Mutating a Nanobody Against an NTF2-like Protein

The target was an NTF2-like protein from Aureobasidium.

Target sequence: MTTSPSTHSFQDDQDFRRISWSWAKAYDTKDWALLRSICAPTVQWLYNSLNAQFVDKQMTIDEYVEEMSAMTGLGDPRLSTQHLLGAVVFEEVVFNGQCYIVGDWQAQASHRRILANGEVRVWDGFSYVRHYYARDVNHKWQLAGVQPHTVLISDGHPGLVLGKFD

Starting nanobody, numbered sequentially along the chain: EVQLVESGGGLVQAGGSLRLSCVASGIKLDDKFLAWYRQPPGNERDWVATIYKSYTEYADSVKGRFTVSRDNAKNTLYLQMNSLEPEDTATYYCWDILARIWGQGTLVTVSS

The two are predicted to dock like this:
């Protein structure tokens, strides 16, 4: 009887909250060891719904950490961010034939890049973000996907802050 | 499948010029943030230039010598390189910043 266990316990919800807090902390403090520690071996990076110029990707954890930690990603110390997560609803979702628990979080992502000449470039987004959770073989919950969606307010542009300038 | 393919590299004498091209397939380059990067032998990739609509920006080392442009009808990004110097020797890549897609690169060798 596997259909009933599609639900998750209150304790599972606490695990999801810890995982998603760790994701935001890892991004904002550039703690890539922390990011690696919470992720499944494969992560769905589903950013097309945030901005059509992004391309959805399935990445290994090594690829995901490399992308996020690069100077063309979030690795440049002159790029400061805060990924603030708010209220959340948890639900079961099937994606590409795989069952996940998804936390659909209210989100505010703030970005500031300080150029060598002192100019500050901005990209802020007010949206929702889905975090996909899956169990490993030892029944430990892991982050398996990130999907920002439903942009409510956007200031600046991701191209102004991502990548290397000067 | 989304691909970026660079061409136009080669051997050139110091003081010479080259024009690099980057042709996209599977995506339209219209109004995207696009960049040229270069990787000198044994070094990391360095930013060269960025273009977005009419906005352009250049690394200090290439200002006044390099010009980035695009032809939306041909879905092609260009880098015009003038007054080339031996330190410009590198593999040059185009980069779709948001798609996070690199081309294969084109080698430019500037001999003294």
């Amino acid at each position: 009887m596997t259909t009933s266990p599609s639900t998750h316990s209150f304790q599972d919800d606490q695990d999801f909250r810890r995982i998603s807090w760790s994701w935001a902390k890892a991004y904002d403090t550039k703690d890539w060891a922390l990011l690696r520690s919470i992720c499944a071996p494969t992560v769905q990076w589903l950013y097309n719904s945030l901005n059509a110029q992004f391309v959805d990707k399935q990445m290994t954890i090594d690829e995901y950490v490399e992308e996020m930690s690069a100077m063309t990603g979030l690795g440049d110390p002159r790029l400061s961010t805060q990924h603030l997560l708010g209220a959340v609803v948890f639900e079961e979702v099937v994606f590409n034939g795989q069952c996940y628990i998804v936390g659909d979080w209210q989100a505010q992502a703030s970005h500031r890049r300080i150029l060598a000449n002192g100019e500050v470039r901005v990209w802020d987004g007010f949206s929702y973000v889905r975090h996909y959770y899956a169990r490993d073989v030892n029944h430990k919950w892991q982050l398996a996907g990130v999907q920002p969606h439903t942009v409510l307010i956007s200031d600046g542009h991701p191209g102004l802050v991502l990548g290397k300038f000067d | 499948e989304v691909q970026l393919v660079e061409s136009g590299g080669g051997l050139v004498q110091a003081g010479g010029s080259l024009r690099l091209s980057c042709v996209a397939s599977g995506i339209k380059l219209d109004d995207k943030f696009l960049a040229w990067y270069r990787q000198p032998p044994g070094n990391e990739r360095d930013w060269v230039a960025t273009i977005y609509k009419s906005y352009t920006e250049y690394a200090d080392s290439v200002k006044g010598r390099f010009t980035v442009s695009r032809d939306n009808a041909k879905n092609t990004l260009y880098l015009q390189m003038n007054s080339l110097e031996p330190e410009d020797t590198a593999t040059y890549y185009c980069w779709d910043i948001l798609a996070r897609i690199w081309g294969q690169g084109t080698l430019v060798t500037v001999s003294s």

All structures and binding outcomes were computed predictions, and none was measured in the laboratory.

1. The predicted outcome of p.Phe33Met in CDR1 and p.Tyr52Phe in CDR2 was a loss of binding. In the starting binder, Phe33 lay against target His157, Gly159 and Leu160, and Tyr52 also touched that histidine. The candidate could not be placed reliably on the target, so the effects of removing a ring and a hydroxyl could not be traced. The starting design remained the parent sequence.

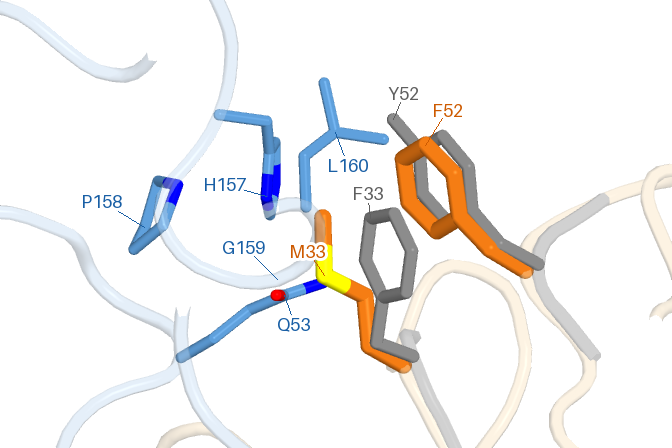
Mutations p.Phe33Met and p.Tyr52Phe are overlaid on the parent pose, with old side chains gray, new ones orange, and target residues, including His157, Gly159 and Leu160, blue. Only one of the repeated predictions is pictured each time, with dashes for its possible hydrogen bonds; some don't hold up in repeat predictions, and the text doesn't count them.

2. The binder was modified through p.Leu98Gln and p.Ala99Val in CDR3, and its predicted affinity fell. Leu98 had nestled among target Gln53, Phe54, His157 and Pro158, while the binder's Ala99 backbone hydrogen-bonded to target Gln53 and Lys57. No dependable complex emerged. Either a polar amide in that niche or a branched side chain beside those bonds could have been responsible.

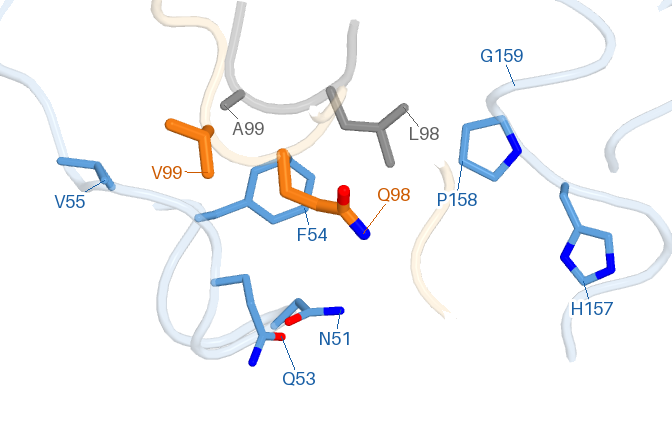
Mutations p.Leu98Gln and p.Ala99Val are shown with target Gln53, Phe54, His157 and Pro158.

3. Once p.Glu57Asp in CDR2 and p.Ile97Val in CDR3 were introduced, the binder was predicted to bind more tightly. Each mutation removed one carbon while conserving the chemistry. Asp57 kept the salt bridge to target Arg121, whereas Val97 only grazed target Gly159 and Leu162, the latter formerly a packing partner of isoleucine. Some packing on target Phe165 and Asp166 also disappeared, so the contacts did not explain the gain. This candidate became the parent sequence.

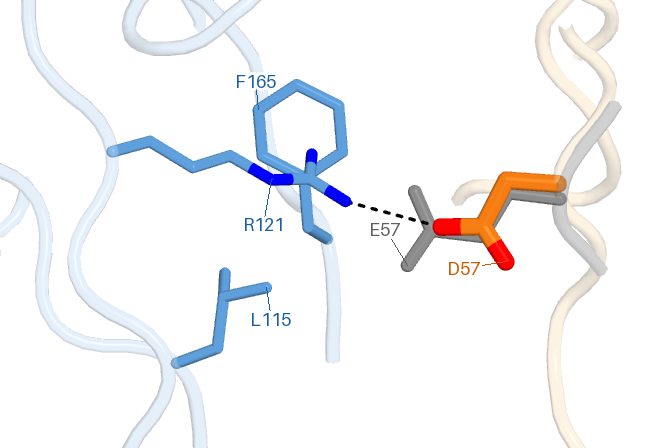
Mutation p.Glu57Asp is shown with target Leu115, Arg121 and Phe165.

4. With p.Asp31Glu applied in CDR1, predicted binding was maintained. Both residues hydrogen-bonded to target Gln53 through their backbone, an interaction presumably indifferent to a slightly longer side chain. The mutation was not carried forward.

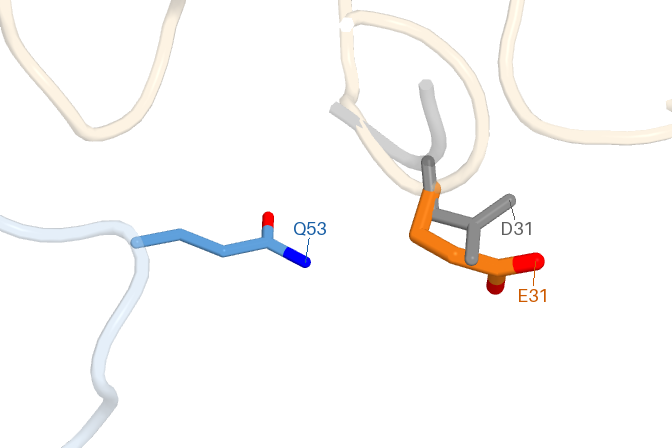
Mutation p.Asp31Glu appears beside target Gln53.

5. Once p.Lys32Arg in CDR1 and p.Thr50Met in CDR2 were made, the modelled interaction was greatly strengthened. Arg32 retained lysine's packing against target Gln53 and added a hydrogen bond to its backbone. Met50 packed against target Phe165, which threonine had scarcely reached, and binder Val97 and Arg100 gained contact with target Gly159 and Trp45, respectively. Arginine's hydrogen-bond donors and methionine's nonpolar reach may both have helped. This candidate became the parent sequence.

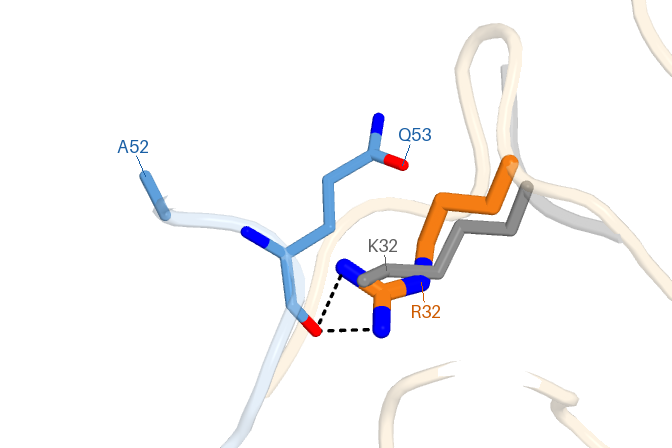
Mutation p.Lys32Arg is shown with target Ala52 and Gln53.

6. The outcome of repeating p.Phe33Met and p.Tyr52Phe in the new parent sequence was a large predicted loss of binding. The original rings had still rested on the target patch around His157, and their replacement again left no trustworthy pose. The improvements elsewhere did not rescue this pair.

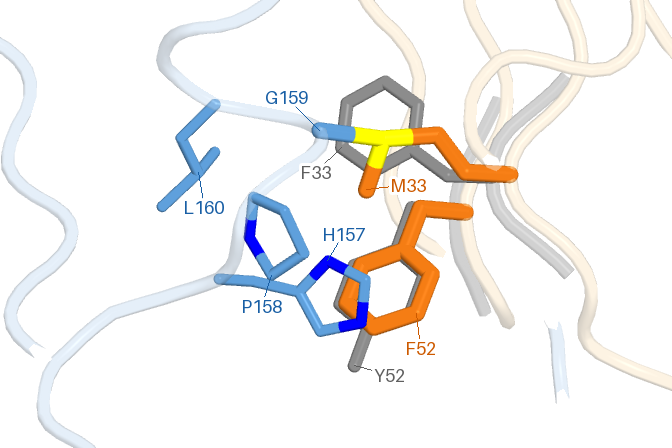
Mutations p.Phe33Met and p.Tyr52Phe appear with target His157 through Leu160.

7. The binder was altered through p.Phe33Tyr and p.Met50Lys, and its computed affinity fell. Tyr33 exchanged packing on target Leu160 for Pro158 and formed hydrogen bonds with target Gln53 and Leu162. Lys50 still touched target Phe165 and bonded to the target's Lys164 backbone. However, the pose shifted, costing binder Arg32 and Tyr37 their hydrogen bonds and binder Asp46 its salt bridge to target Lys164. These losses may have outweighed the new contacts.

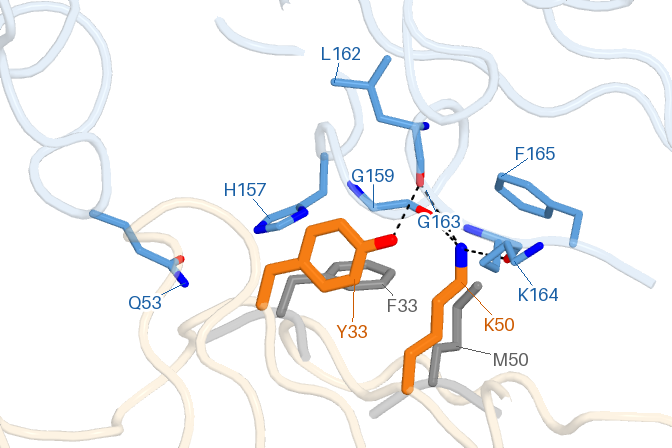
Mutations p.Phe33Tyr and p.Met50Lys are shown with target His157, Leu162, Lys164 and Phe165.

8. Once p.Arg32Thr and p.Leu98Trp were introduced, the binder was expected to bind far more loosely. The short Thr32 lost arginine's hydrogen bond and hardly reached target Gln53. Trp98 kept leucine's contacts with target Phe54, His157 and Pro158, but not Gln53. Binder Met50, Tyr55 and Arg100 also lost interactions, suggesting a disturbance that spread across the interface.

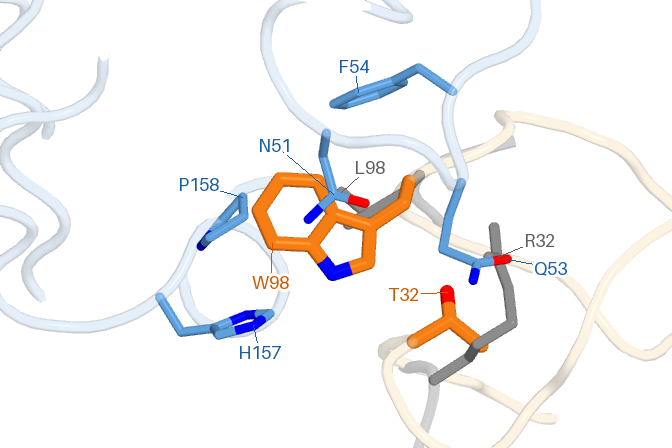
Mutations p.Arg32Thr and p.Leu98Trp appear with target Gln53, Phe54, His157 and Pro158.

9. With p.Phe33Leu applied, predicted binding was sharply reduced. Leucine touched target Pro158 and Gly159 and made a backbone hydrogen bond to target Gln53, but lacked the ring's contacts with target His157 and Leu160. Binder Met50 left target Phe165, and binder Leu98 left target His157. The cost may therefore have come partly from rearranged neighbours.

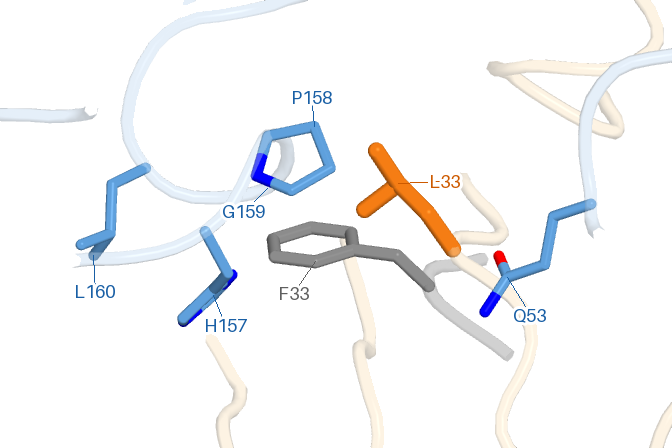
Mutation p.Phe33Leu is shown with target Gln53 and His157 through Leu160.

10. Once p.Phe33Tyr was made alone, the modelled interaction was severely undermined. Tyrosine touched the same target residues as phenylalanine, yet binder Met50 lost target Phe165, and binder Arg100 lost contacts with target Trp45 and Lys57. Accommodating the hydroxyl may have strained the fit elsewhere. The milder loss in candidate 7 suggested that Lys50 had partly compensated.

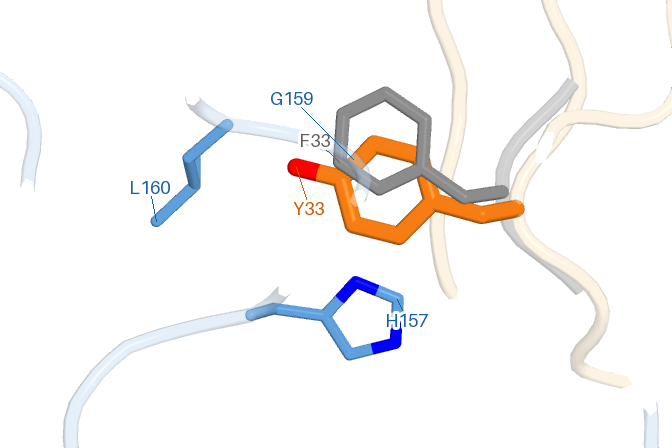
Mutation p.Phe33Tyr appears with target His157, Gly159 and Leu160.

11. The predicted outcome of p.Phe33Val and p.Arg100Tyr was a large loss of binding. In CDR3, Arg100 had formed a salt bridge with target Glu67, bonded to the target backbone at Glu67 and Thr72, and leaned on target Trp45. Neutral tyrosine could not supply that charge pairing, but with the binder's Phe33 ring also gone and no reliable pose, the cause remained unresolved.

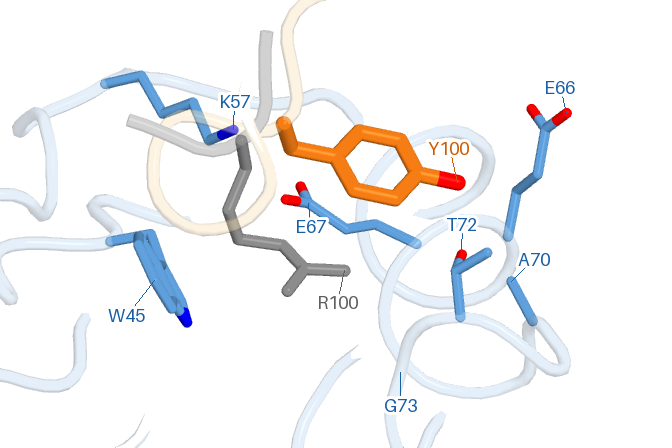
Mutation p.Arg100Tyr is shown with target Trp45, Lys57, Glu67 and Thr72.

12. The binder's CDR1 was modified through p.Arg32Glu and p.Phe33Leu, and its predicted affinity fell steeply. The pair reversed a charge beside target Gln53 and removed the ring beside target His157, leaving the binding geometry uncertain. Since p.Phe33Leu was already costly alone, the charge reversal could not be judged separately.

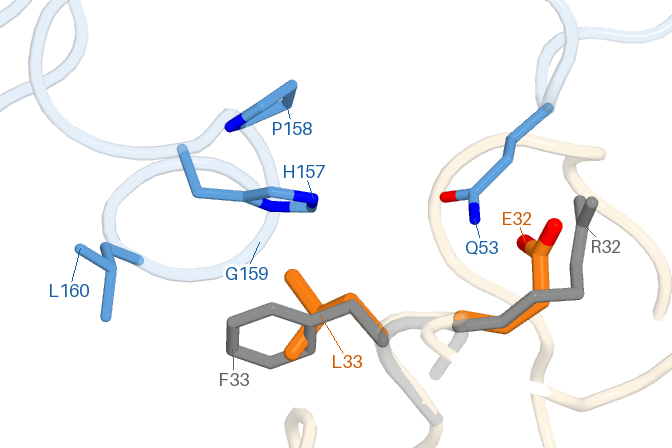
Mutations p.Arg32Glu and p.Phe33Leu are overlaid on the parent pose near target Gln53 and His157 through Leu160.

13. Once p.Leu98Trp was introduced alone, the binder was predicted to bind much more loosely. No credible complex was obtained, possibly because the indole was too bulky for leucine's niche among target Gln53, Phe54, His157 and Pro158. This mutation thus sufficed for a large loss without its partner from candidate 8.

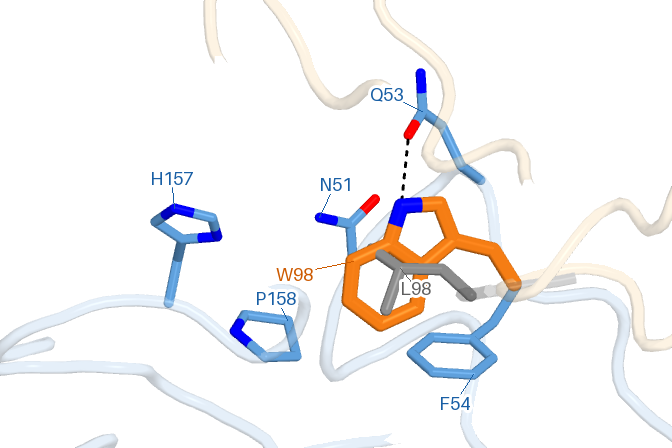
Mutation p.Leu98Trp appears with target Gln53, Phe54, His157 and Pro158.

14. With p.Met50Phe and p.Arg100Lys applied, computed binding was roughly maintained. In a shifted pose, Phe50 met target Arg121 and Leu160 instead of Phe165. Lys100 preserved the salt bridge to target Glu67 but not arginine's hydrogen bonds. New packing may have offset the lost bonds, and the parent sequence was retained.

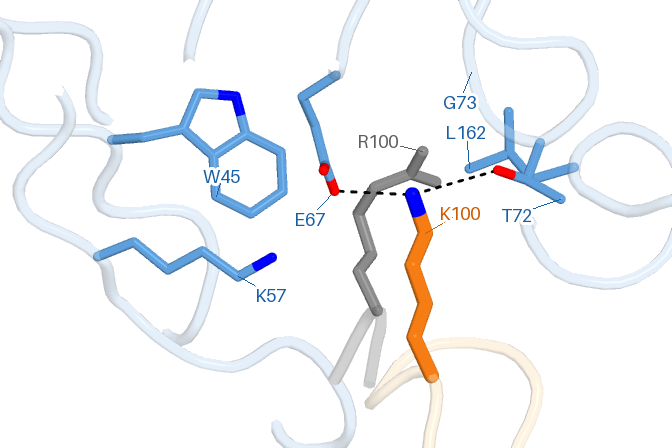
Mutation p.Arg100Lys is shown with target Trp45, Lys57, Glu67 and Thr72.

15. Once p.Phe33Ala was made, the predicted interaction was strengthened. Alanine merely brushed target His157 and Gly159, giving up the ring's packing. Meanwhile, the binder's framework engaged target Lys164 through new Tyr37 packing, a Glu44 salt bridge and an Arg45 backbone hydrogen bond. Removing nearly the whole side chain perhaps let the binder settle in a way that leucine and tyrosine did not permit. This candidate became the parent sequence.

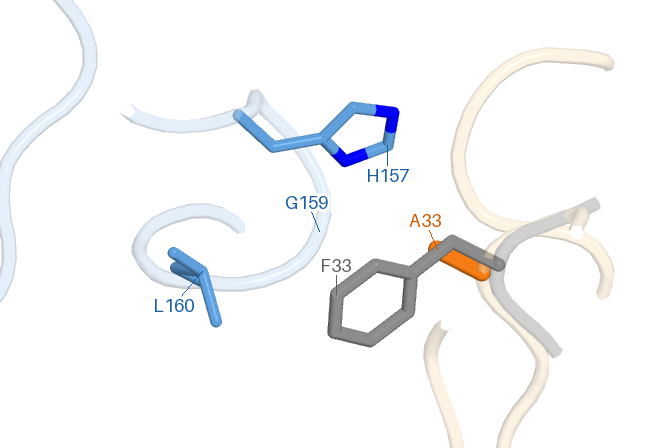
Mutation p.Phe33Ala appears with target His157, Gly159 and Leu160.

16. The outcome of p.Leu98Gln was a large loss of predicted binding. Leucine had still occupied the niche beside target Phe54 and Pro158, whereas the glutamine candidate had no well-defined placement. Together with the tryptophan result, this suggested that the site favored a side chain both nonpolar and moderate in size.

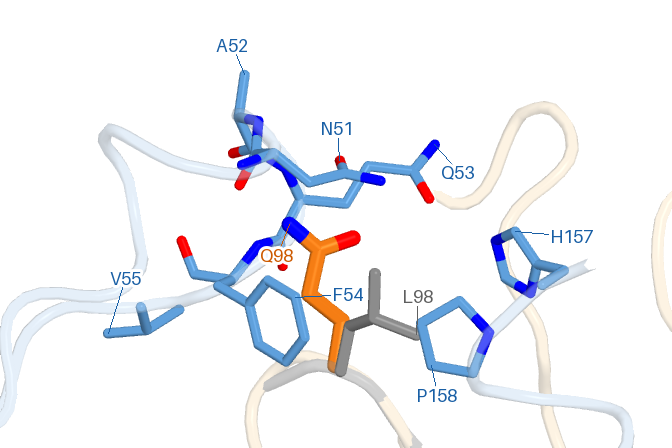
Mutation p.Leu98Gln is overlaid on the parent pose near target Gln53, Phe54, His157 and Pro158.

17. The binder was modified through p.Asp31Thr and p.Asp57Asn, and its computed affinity fell sharply. Thr31 still hydrogen-bonded to target Gln53. Asn57 gained contact with target Phe165 but replaced the salt bridge to target Arg121 with a hydrogen bond, and binder Tyr37 and Glu44 released target Lys164. The missing charge at position 57 was a plausible cause, although neither mutation was tested alone.

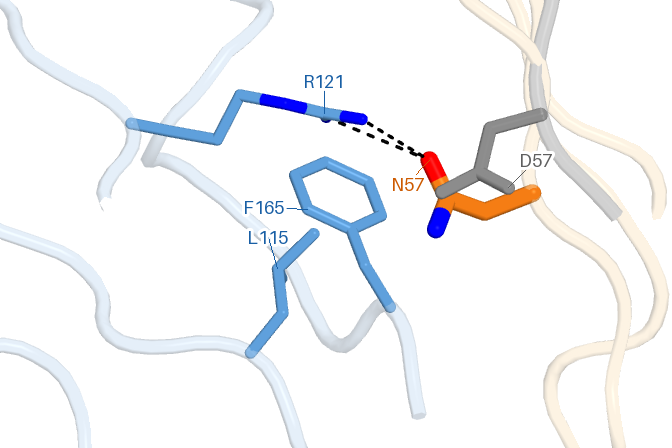
Mutation p.Asp57Asn is shown with target Leu115, Arg121 and Phe165.

18. Once p.Arg100Lys was introduced alone, the binder was predicted to bind more loosely. Lysine retained the interactions with target Trp45, Lys57 and Glu67 but lost the hydrogen bond to the target's Thr72 backbone. Positive charge apparently replaced only part of what arginine's broad guanidinium group supplied. Candidate 14 had tolerated lysine, but with different residues at binder positions 33 and 50 and a shifted pose.

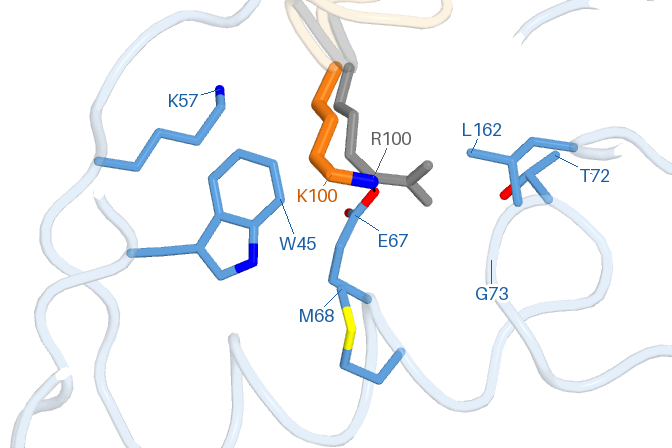
Mutation p.Arg100Lys appears with target Trp45, Lys57, Glu67 and Thr72.

Candidate 15 was the best overall, with a confidently modelled interface and far better predicted binding than the starting design. It carried p.Lys32Arg, p.Phe33Ala, p.Thr50Met, p.Glu57Asp and p.Ile97Val.

Final sequence: EVQLVESGGGLVQAGGSLRLSCVASGIKLDDRALAWYRQPPGNERDWVAMIYKSYTDYADSVKGRFTVSRDNAKNTLYLQMNSLEPEDTATYYCWDVLARIWGQGTLVTVSS

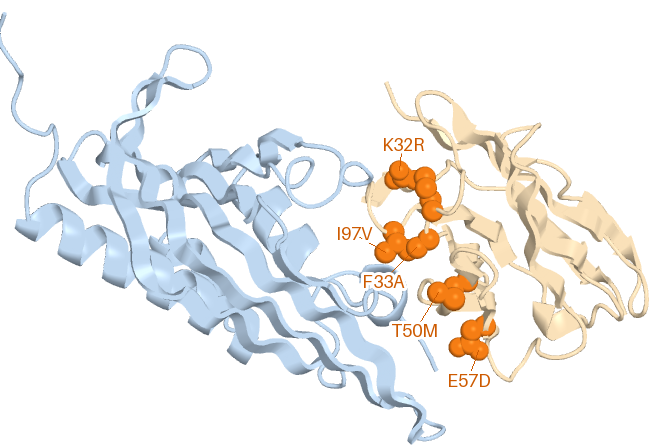
The final complex is shown with the target pale blue, the binder pale orange, and side chains that differ from the start as orange spheres.

Against this target, the predictions favored a CDR3 with a medium-sized hydrophobic residue, Leu98, beside target Phe54 and Pro158, and with Arg100 offering a charge to target Glu67 and a hydrogen bond to target Thr72. In CDR2, they favored acidic Asp57 opposite target Arg121 and long, nonpolar Met50 against target Phe165. In CDR1, they favored Arg32 donating a hydrogen bond to target Gln53. The evidence for binder positions 32, 50 and 57, as for Val97, came only from paired mutations. Alanine was preferred at binder position 33, accompanied by framework Tyr37, Glu44, Asp46 and Trp47 gathered around target Lys164.

The predictions disfavored tryptophan or glutamine at binder position 98, leucine or tyrosine at 33, lysine alone at 100 and, less certainly, loss of the charge at 57. Even a conservative mutation that kept its own contacts could be unfavorable when interactions elsewhere on the interface were lost.